A lysine on a loop of bacterial phosphoribosylamine--glycine ligase stood out at this site: in the starting model, it met a pair of aspartates from a nanobody's CDR2 while also lying against an isoleucine from CDR3.

Target sequence: MNILIIGNGGREHALAWKAAQSPLAKKVFVAPGNAGTALEHNIENVNIAVTDIPALVKFAQDNQIDLTIVGPEAPLVIGVVDAFRAAGLKFSDRQKPLLN

Starting nanobody (VHH): QVQLVESGGGSVQAGGSLRLSCAASGNIDSIRDVGWFRQAPGKEREGVAALSVSDGDTYYADSVKGRFTVSLDNAKNTVYLQMNSLKPEDTALYYCAATDVFLIGPMLLAEVYDYWGQGTQVTVSA

Predicted structure:
């Protein structure tokens, strides 16, 4: 699977490094990443700000991103999840709605 | 610190059912996703089912779709895995895992889960 990590901190670096070790991982991208992630051979930094939701969506579509990991709260607050769903980037295998 | 304790494992004949429980305690307010993973002897650990705590979204491995159901009881801080139509291939050690990062897409990448239970054995005989 192709993986996008949204963030620029040490936590996102650790997540990207762990994700890149998975046998399921094909390509691992970090947007925007940091100097530490830039040094990792199997991780690619992408010059997109964590709050640039339209650019993040376009990147995910163009690169066939299967899994997106959201580190910081800022993109969550401004609706990155809803934007990815509207673009068809999250498949939910929902069963019937839960009854009370 | 989050603690996870699995229960409900056991032995069952093919076609039978089991319900696994994962009780969470500690700083559980930070948990965003809970997943069930399994490992059979001589095989790699694989994702089985996952649930988003915030929106109730679920994801299932293709090998278990239609047979397994993951659910959450918020009042008990417990995630369940209902396993129906069990097959010998489902024999494995089943782990509950939790993460505090938000995942969009397949929630079955074990490497992004930080908290793990000790596992509960499920054995399905022919």

Numbering runs sequentially along each chain, without an antibody scheme. All structures and binding outcomes here were computed, and none was measured.

That lysine was target K90, which together with R85 formed salt bridges to binder D55 and D57. The nanobody's CDR3 paired backbone to backbone with the target strand at T68 and V70, then continued across the helix carrying L15, K18 and A19. Each variant was built on the current lead, initially this starting design, and compared with it.

The first mutation was F102V in CDR3, where the phenylalanine shared a backbone hydrogen bond with target V70 and rested against L76 and V81. I'd call it neutral for predicted binding, and the lead stayed unchanged. Valine kept the hydrogen bond and the L76 contact while trading V81 for V70, so an aromatic ring seemed unnecessary here.

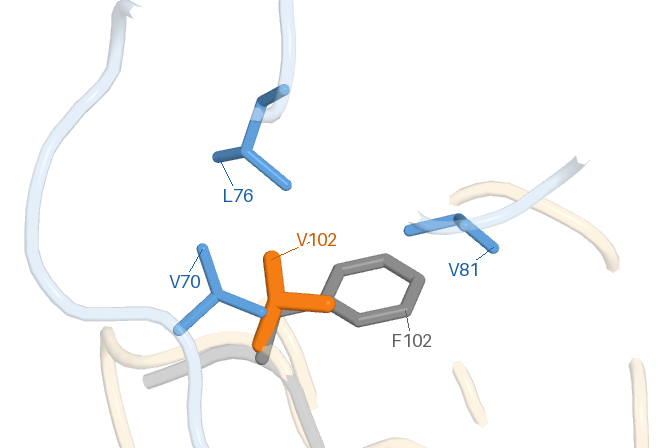
F102V near target V70, L76 and V81, with the old side chain gray, the new one orange and target residues blue. Each close-up shows one of several predicted models, with close polar atoms joined by dashes; the text counts only contacts that most of the models share.

M107G removed a CDR3 methionine that had no persistent contact with the target. The computed outcome was an improvement, and this became the current lead. Glycine made no lasting contact either, but binder L109 picked up target S22, while binder R32 lost its salt bridge to E73. Glycine may have let the loop settle more comfortably, though the contacts alone did not explain the gain.

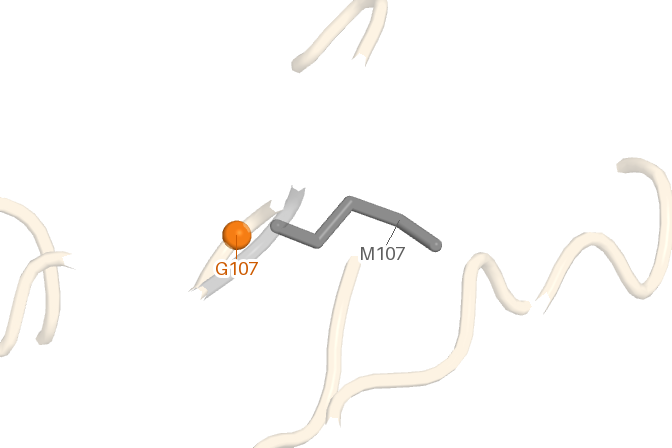
M107G, with no target residue close enough to draw.

G105D/P106S changed neighboring CDR3 residues that both grazed target D66 and L67, with the glycine also brushing K90. This variant's affinity was estimated to be far lower than the current lead's. S106 gained a backbone hydrogen bond to target D66, but D105 made only glancing contacts and binder V101 lost target L15. An acid near D66, or replacing the glycine and proline that shaped the loop, could have been responsible.

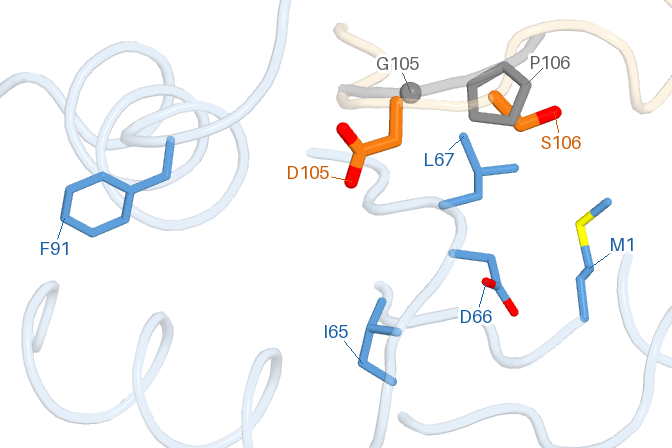
G105D/P106S beside target I65, D66 and L67.

L109A shortened a CDR3 leucine that sat against target A19, S22 and L24. Predicted binding was greatly diminished. Alanine only skimmed target M1 and L24, which suggested that the leucine's bulk had been covering a largely nonpolar patch that a methyl group could not fill.

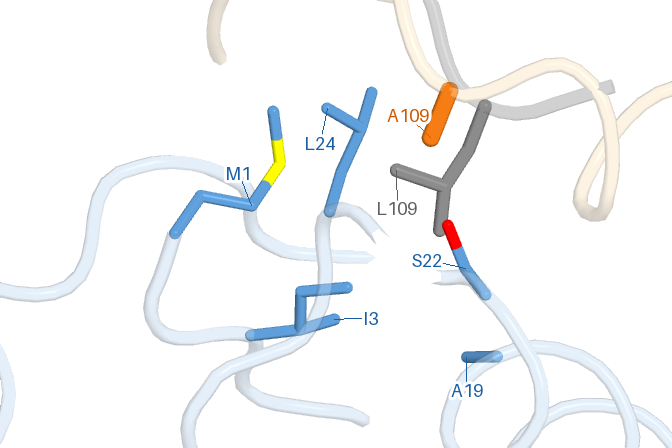
L109A with target M1, A19, S22 and L24.

E111Y replaced the CDR3 glutamate lying along target K18 and S22. In the model, this variant seemed to bind less strongly than the current lead. Tyrosine kept those contacts and added A19, but binder L109 lost A19 and S22, and binder D114 lost its salt bridge to K18. The ring may have crowded its neighbors, besides removing a negative charge near the lysine.

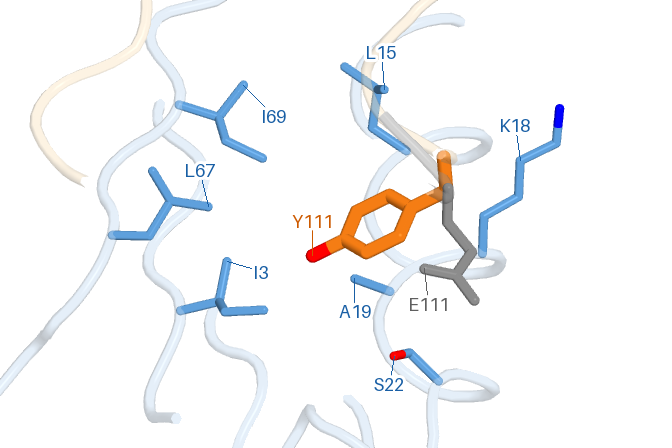
E111Y with target K18, A19 and S22.

E111N put a shorter, neutral amide in place of that glutamate beside target K18 and S22. Here the binder ended up with worse predicted binding. Asparagine still touched both residues and even hydrogen bonded to the K18 backbone. Since a large and a small neutral replacement both fell short, the charge or reach of glutamate probably mattered.

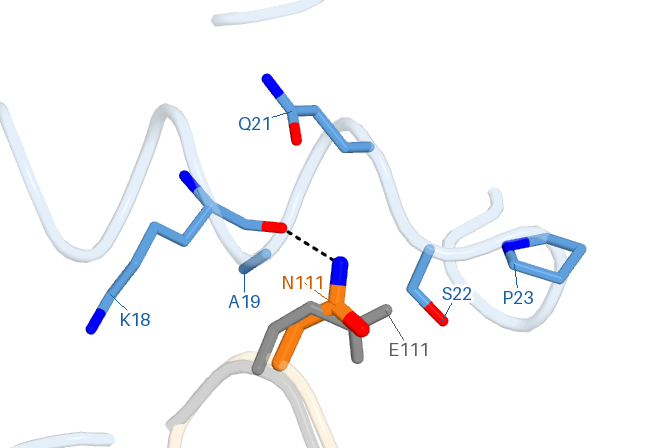
E111N with target K18, Q21 and S22.

D55Q/D114E altered the CDR2 aspartate that bridged to target R85 and K90, and the CDR3 aspartate that bridged to K18. I'd call the pair a winner for predicted binding, and it became the current lead. Q55 touched target V81 and hydrogen bonded to R85, E114 had no stable contact, and binder Y60 gained a backbone hydrogen bond to target D93. With salt bridges lost at both positions, the improvement was hard to explain, and neither mutation could claim it alone.

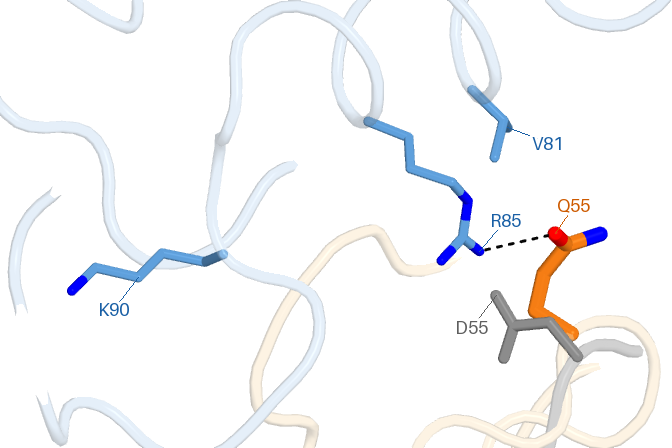
D55Q with target V81, R85 and K90.

Q55D/F102V reverted the glutamine touching target V81 and R85, and again replaced the phenylalanine contacting V70, L76 and V81. The outcome for modelled engagement was an improvement, so this took over as lead, carrying G107 and E114 along. D55 regained its salt bridges to target R85 and K90, and V102 nestled against V70 and L76. Binder Y59 also gained a hydrogen bond to K90, and binder V112 reached I69. Restored charge pairing was a plausible cause, since F102V had been neutral earlier, though on a different background.

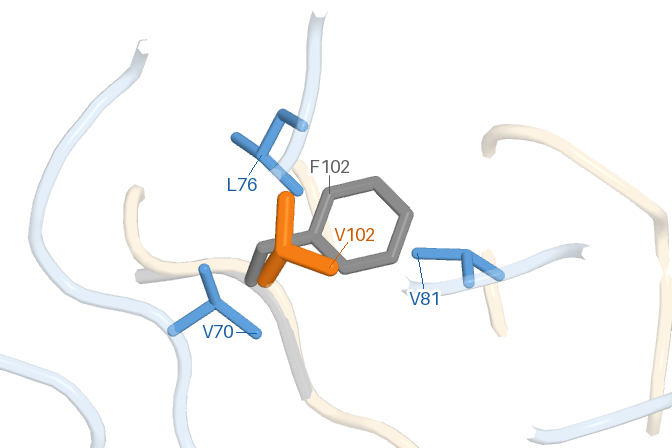
F102V with target V70, L76 and V81.

G107R/E114D changed two CDR3 residues that had no lasting target contacts. Affinity was estimated to be lower than the current lead's. D114 recovered the salt bridge to target K18, but R107 brought a positive charge close to K90. In CDR2, Y59 lost its hydrogen bonds to target K90 and F91, and T58 lost its bond to S92. Repulsion near K90 was a reasonable suspect, although the return to D114 may also have contributed.

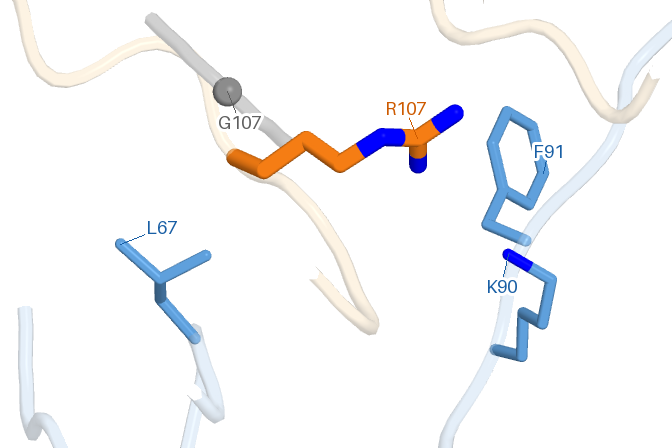
G107R with target L67, K90 and F91.

D55Y/G105A replaced the aspartate paired with target R85 and K90, plus the glycine skimming D66, L67 and K90. Modelled binding dropped sharply. Y55 leaned on target V81 without any salt bridge, A105 made only faint contacts, and binder residues 57 to 59 lost interactions with target F91 and S92. Because an earlier variant had improved with a neutral residue at 55, lost charge seemed an incomplete explanation. Tyrosine's bulk or the added methyl at 105 may have disturbed the fit.

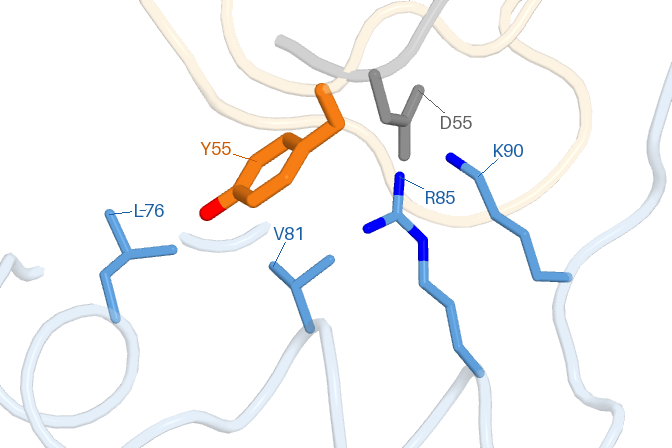
D55Y with target V81, R85 and K90.

Y59V/G105M exchanged the CDR2 tyrosine, which hydrogen bonded to target K90 and the F91 backbone and lay against F91, along with the same lightly touching glycine. This variant appeared, by prediction, to bind far less strongly than the current lead. V59 lost steady contact, M105 reached target L89, and the nanobody shifted, separating binder D55 and D57 from K90. Either the missing tyrosine or the new bulk at 105 could have unseated it, despite fresh CDR3 contacts with target L67 and R85.

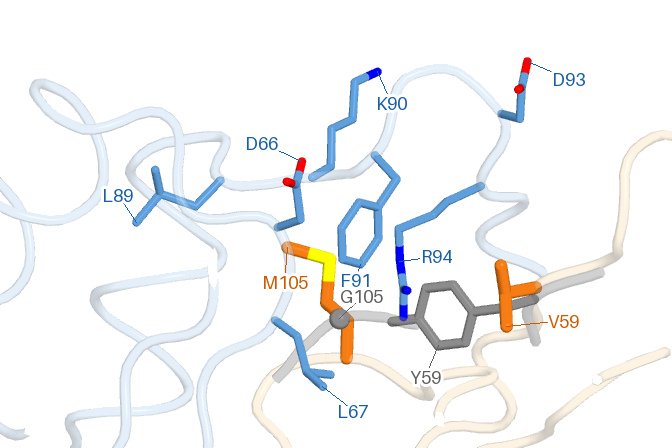
Y59V/G105M with target D66, L89, K90 and F91.

V101P/E111Y changed the CDR3 valine resting on target I69 and the glutamate that contacted K18 and hydrogen bonded to S22. The binder ended up with much worse computed binding. P101 touched target L15 as well as I69, and binder R32 regained E73, but Y111 lacked the S22 hydrogen bond. E111Y had already been unfavorable alone, and proline may have added strain just before the paired stretch of backbone.

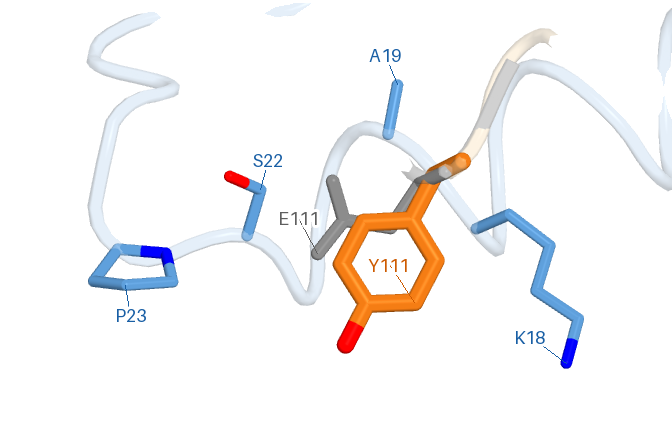
E111Y with target K18, A19, S22 and P23.

I104H replaced a CDR3 isoleucine that shared a backbone hydrogen bond with target T68 and tucked in among T68, V70, V81, F84 and K90. I'd call it a heavy loser for predicted binding. Histidine retained the backbone bond but packed only against target F84 and R85, and binder D55 and D57 both lost K90. A flat, polar ring probably suited this greasy pocket poorly, and the disturbance apparently spread to CDR2.

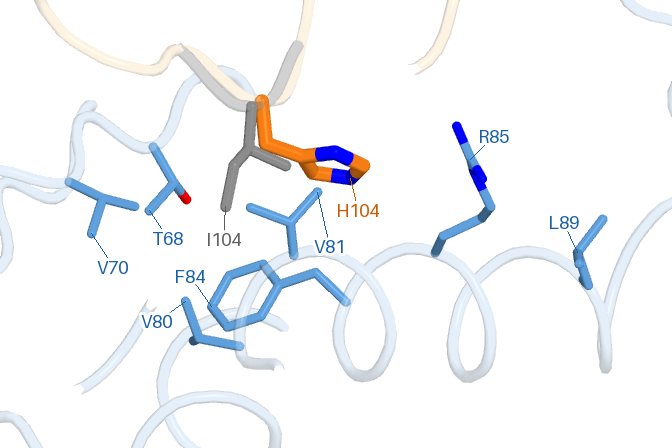
I104H with target T68, V70, V81, F84 and R85.

L103M swapped the neighboring CDR3 leucine, which lay on target I69. The predicted outcome was essentially no change, and the current lead was kept. Methionine settled on target L67 instead, while binder V112 gained A19. This position seemed able to accept another hydrophobic side chain of similar size.

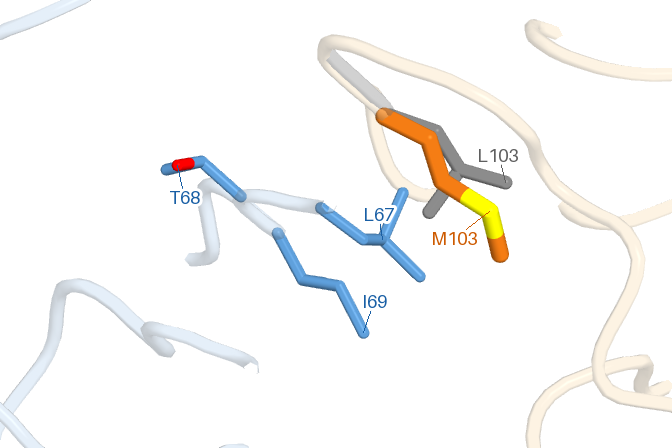
L103M with target L67, T68 and I69.

V102I/G105R enlarged the valine against target V70 and L76, and the glycine brushing D66, L67 and K90. Affinity was estimated to be far below the current lead's. I102 preserved the valine's contacts, whereas R105 hardly reached target D66. Binder D55 lost K90, and binder D57 and T58 lost contacts with S92. Position 102 had already accommodated phenylalanine, so I suspected 105, where every replacement so far had accompanied a large predicted loss, though always alongside another mutation.

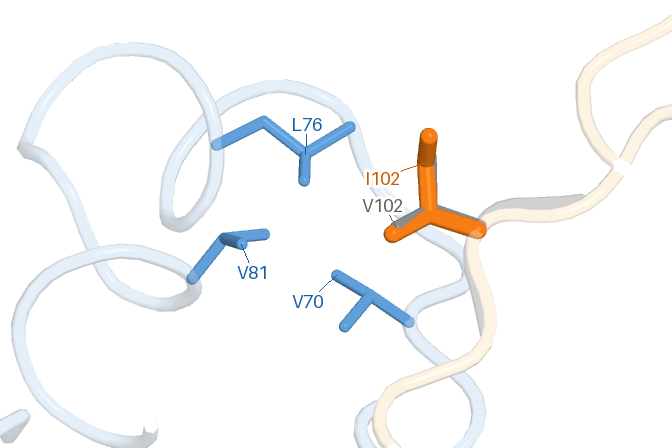
V102I with target V70, L76 and V81.

S52P/L108V changed a CDR2 serine that just reached target K90 and a CDR3 leucine that grazed L24. Predicted binding was diminished. V108 packed against target M1 and L24, and binder L109 gained I3, but the binding orientation moved and binder D55 and D57 parted from K90. P52 had no regular contact. Proline may have reshaped CDR2, although the effects of the two mutations could not be separated.

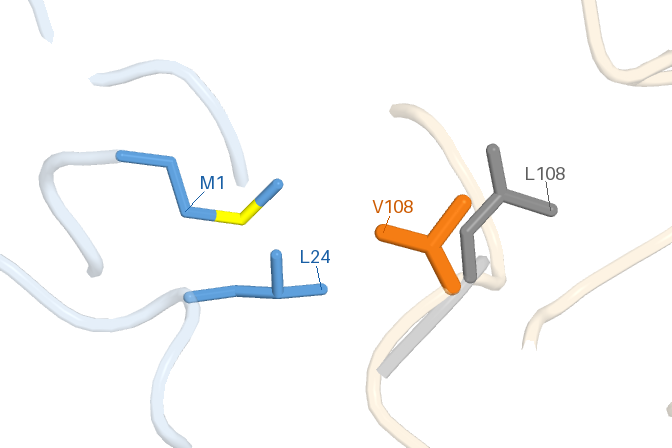
L108V with target M1 and L24.

L109H replaced the leucine that by now spanned target A19, S22, L24 and L67. This variant seemed to bind less strongly than the current lead in the model. Histidine only brushed target M1, L24 and L67. The predicted penalty was milder than alanine's on an earlier lead, but both results suggested that this patch needed a sizable aliphatic group.

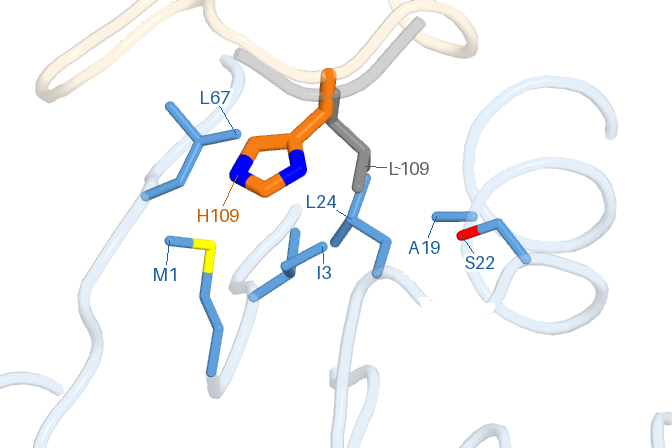
L109H with target M1, A19, S22, L24 and L67.

I104K/P106T changed the isoleucine seated among target T68, V70, V81, F84 and K90, together with the proline skirting D66 and L67. The binder ended up with far worse predicted binding, and no reliable bound arrangement emerged from which to read contacts. Lysine in a hydrophobic pocket flanked by target R85 and K90 would be expected to fit badly, in keeping with the histidine result, but losing the proline may also have hurt.

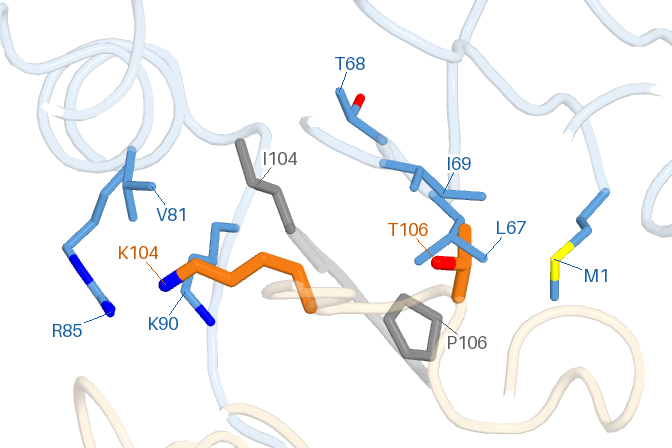
I104K/P106T, laid onto the earlier design's pose, with target L67, T68, V81, R85 and K90.

The best design overall came from the Q55D/F102V variant and differed from the start by F102V/M107G/D114E. It was predicted to bind far better than the starting nanobody, with a confidently modelled interface.

Final sequence: QVQLVESGGGSVQAGGSLRLSCAASGNIDSIRDVGWFRQAPGKEREGVAALSVSDGDTYYADSVKGRFTVSLDNAKNTVYLQMNSLKPEDTALYYCAATDVVLIGPGLLAEVYEYWGQGTQVTVSA

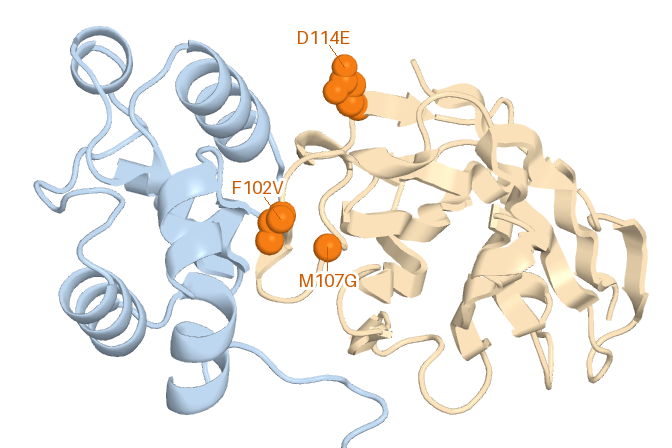
The whole final complex, with the target pale blue, the binder pale orange and side chains that differ from the start as orange spheres.

For this target, the predictions favored a hydrophobic CDR3 stretch whose backbone paired with target T68 and V70. The clearest side-chain preferences were isoleucine at binder 104, in the pocket lined by target V70, V81 and F84, and leucine at 109, over A19, L24 and L67. There was more latitude at binder 102 (valine or phenylalanine) and 103 (leucine or methionine).

Around that core, the favored design placed aspartates at binder 55 and 57 against target R85 and K90, tyrosine at 59 beside K90 and F91, and glutamate at 111 by K18 and S22. It also had glycines at 105 and 107 and glutamate at 114, although only G107 was tested in isolation.

The models argued against polar residues at binder 104 or 109, shrinking 109, and neutralizing 111. More tentatively, they disfavored any side chain at 105, new prolines at 52 or 101, and positive charge near target K90. Extra contacts were no guarantee of better predicted binding, especially when they came at the cost of CDR2's hold on that lysine.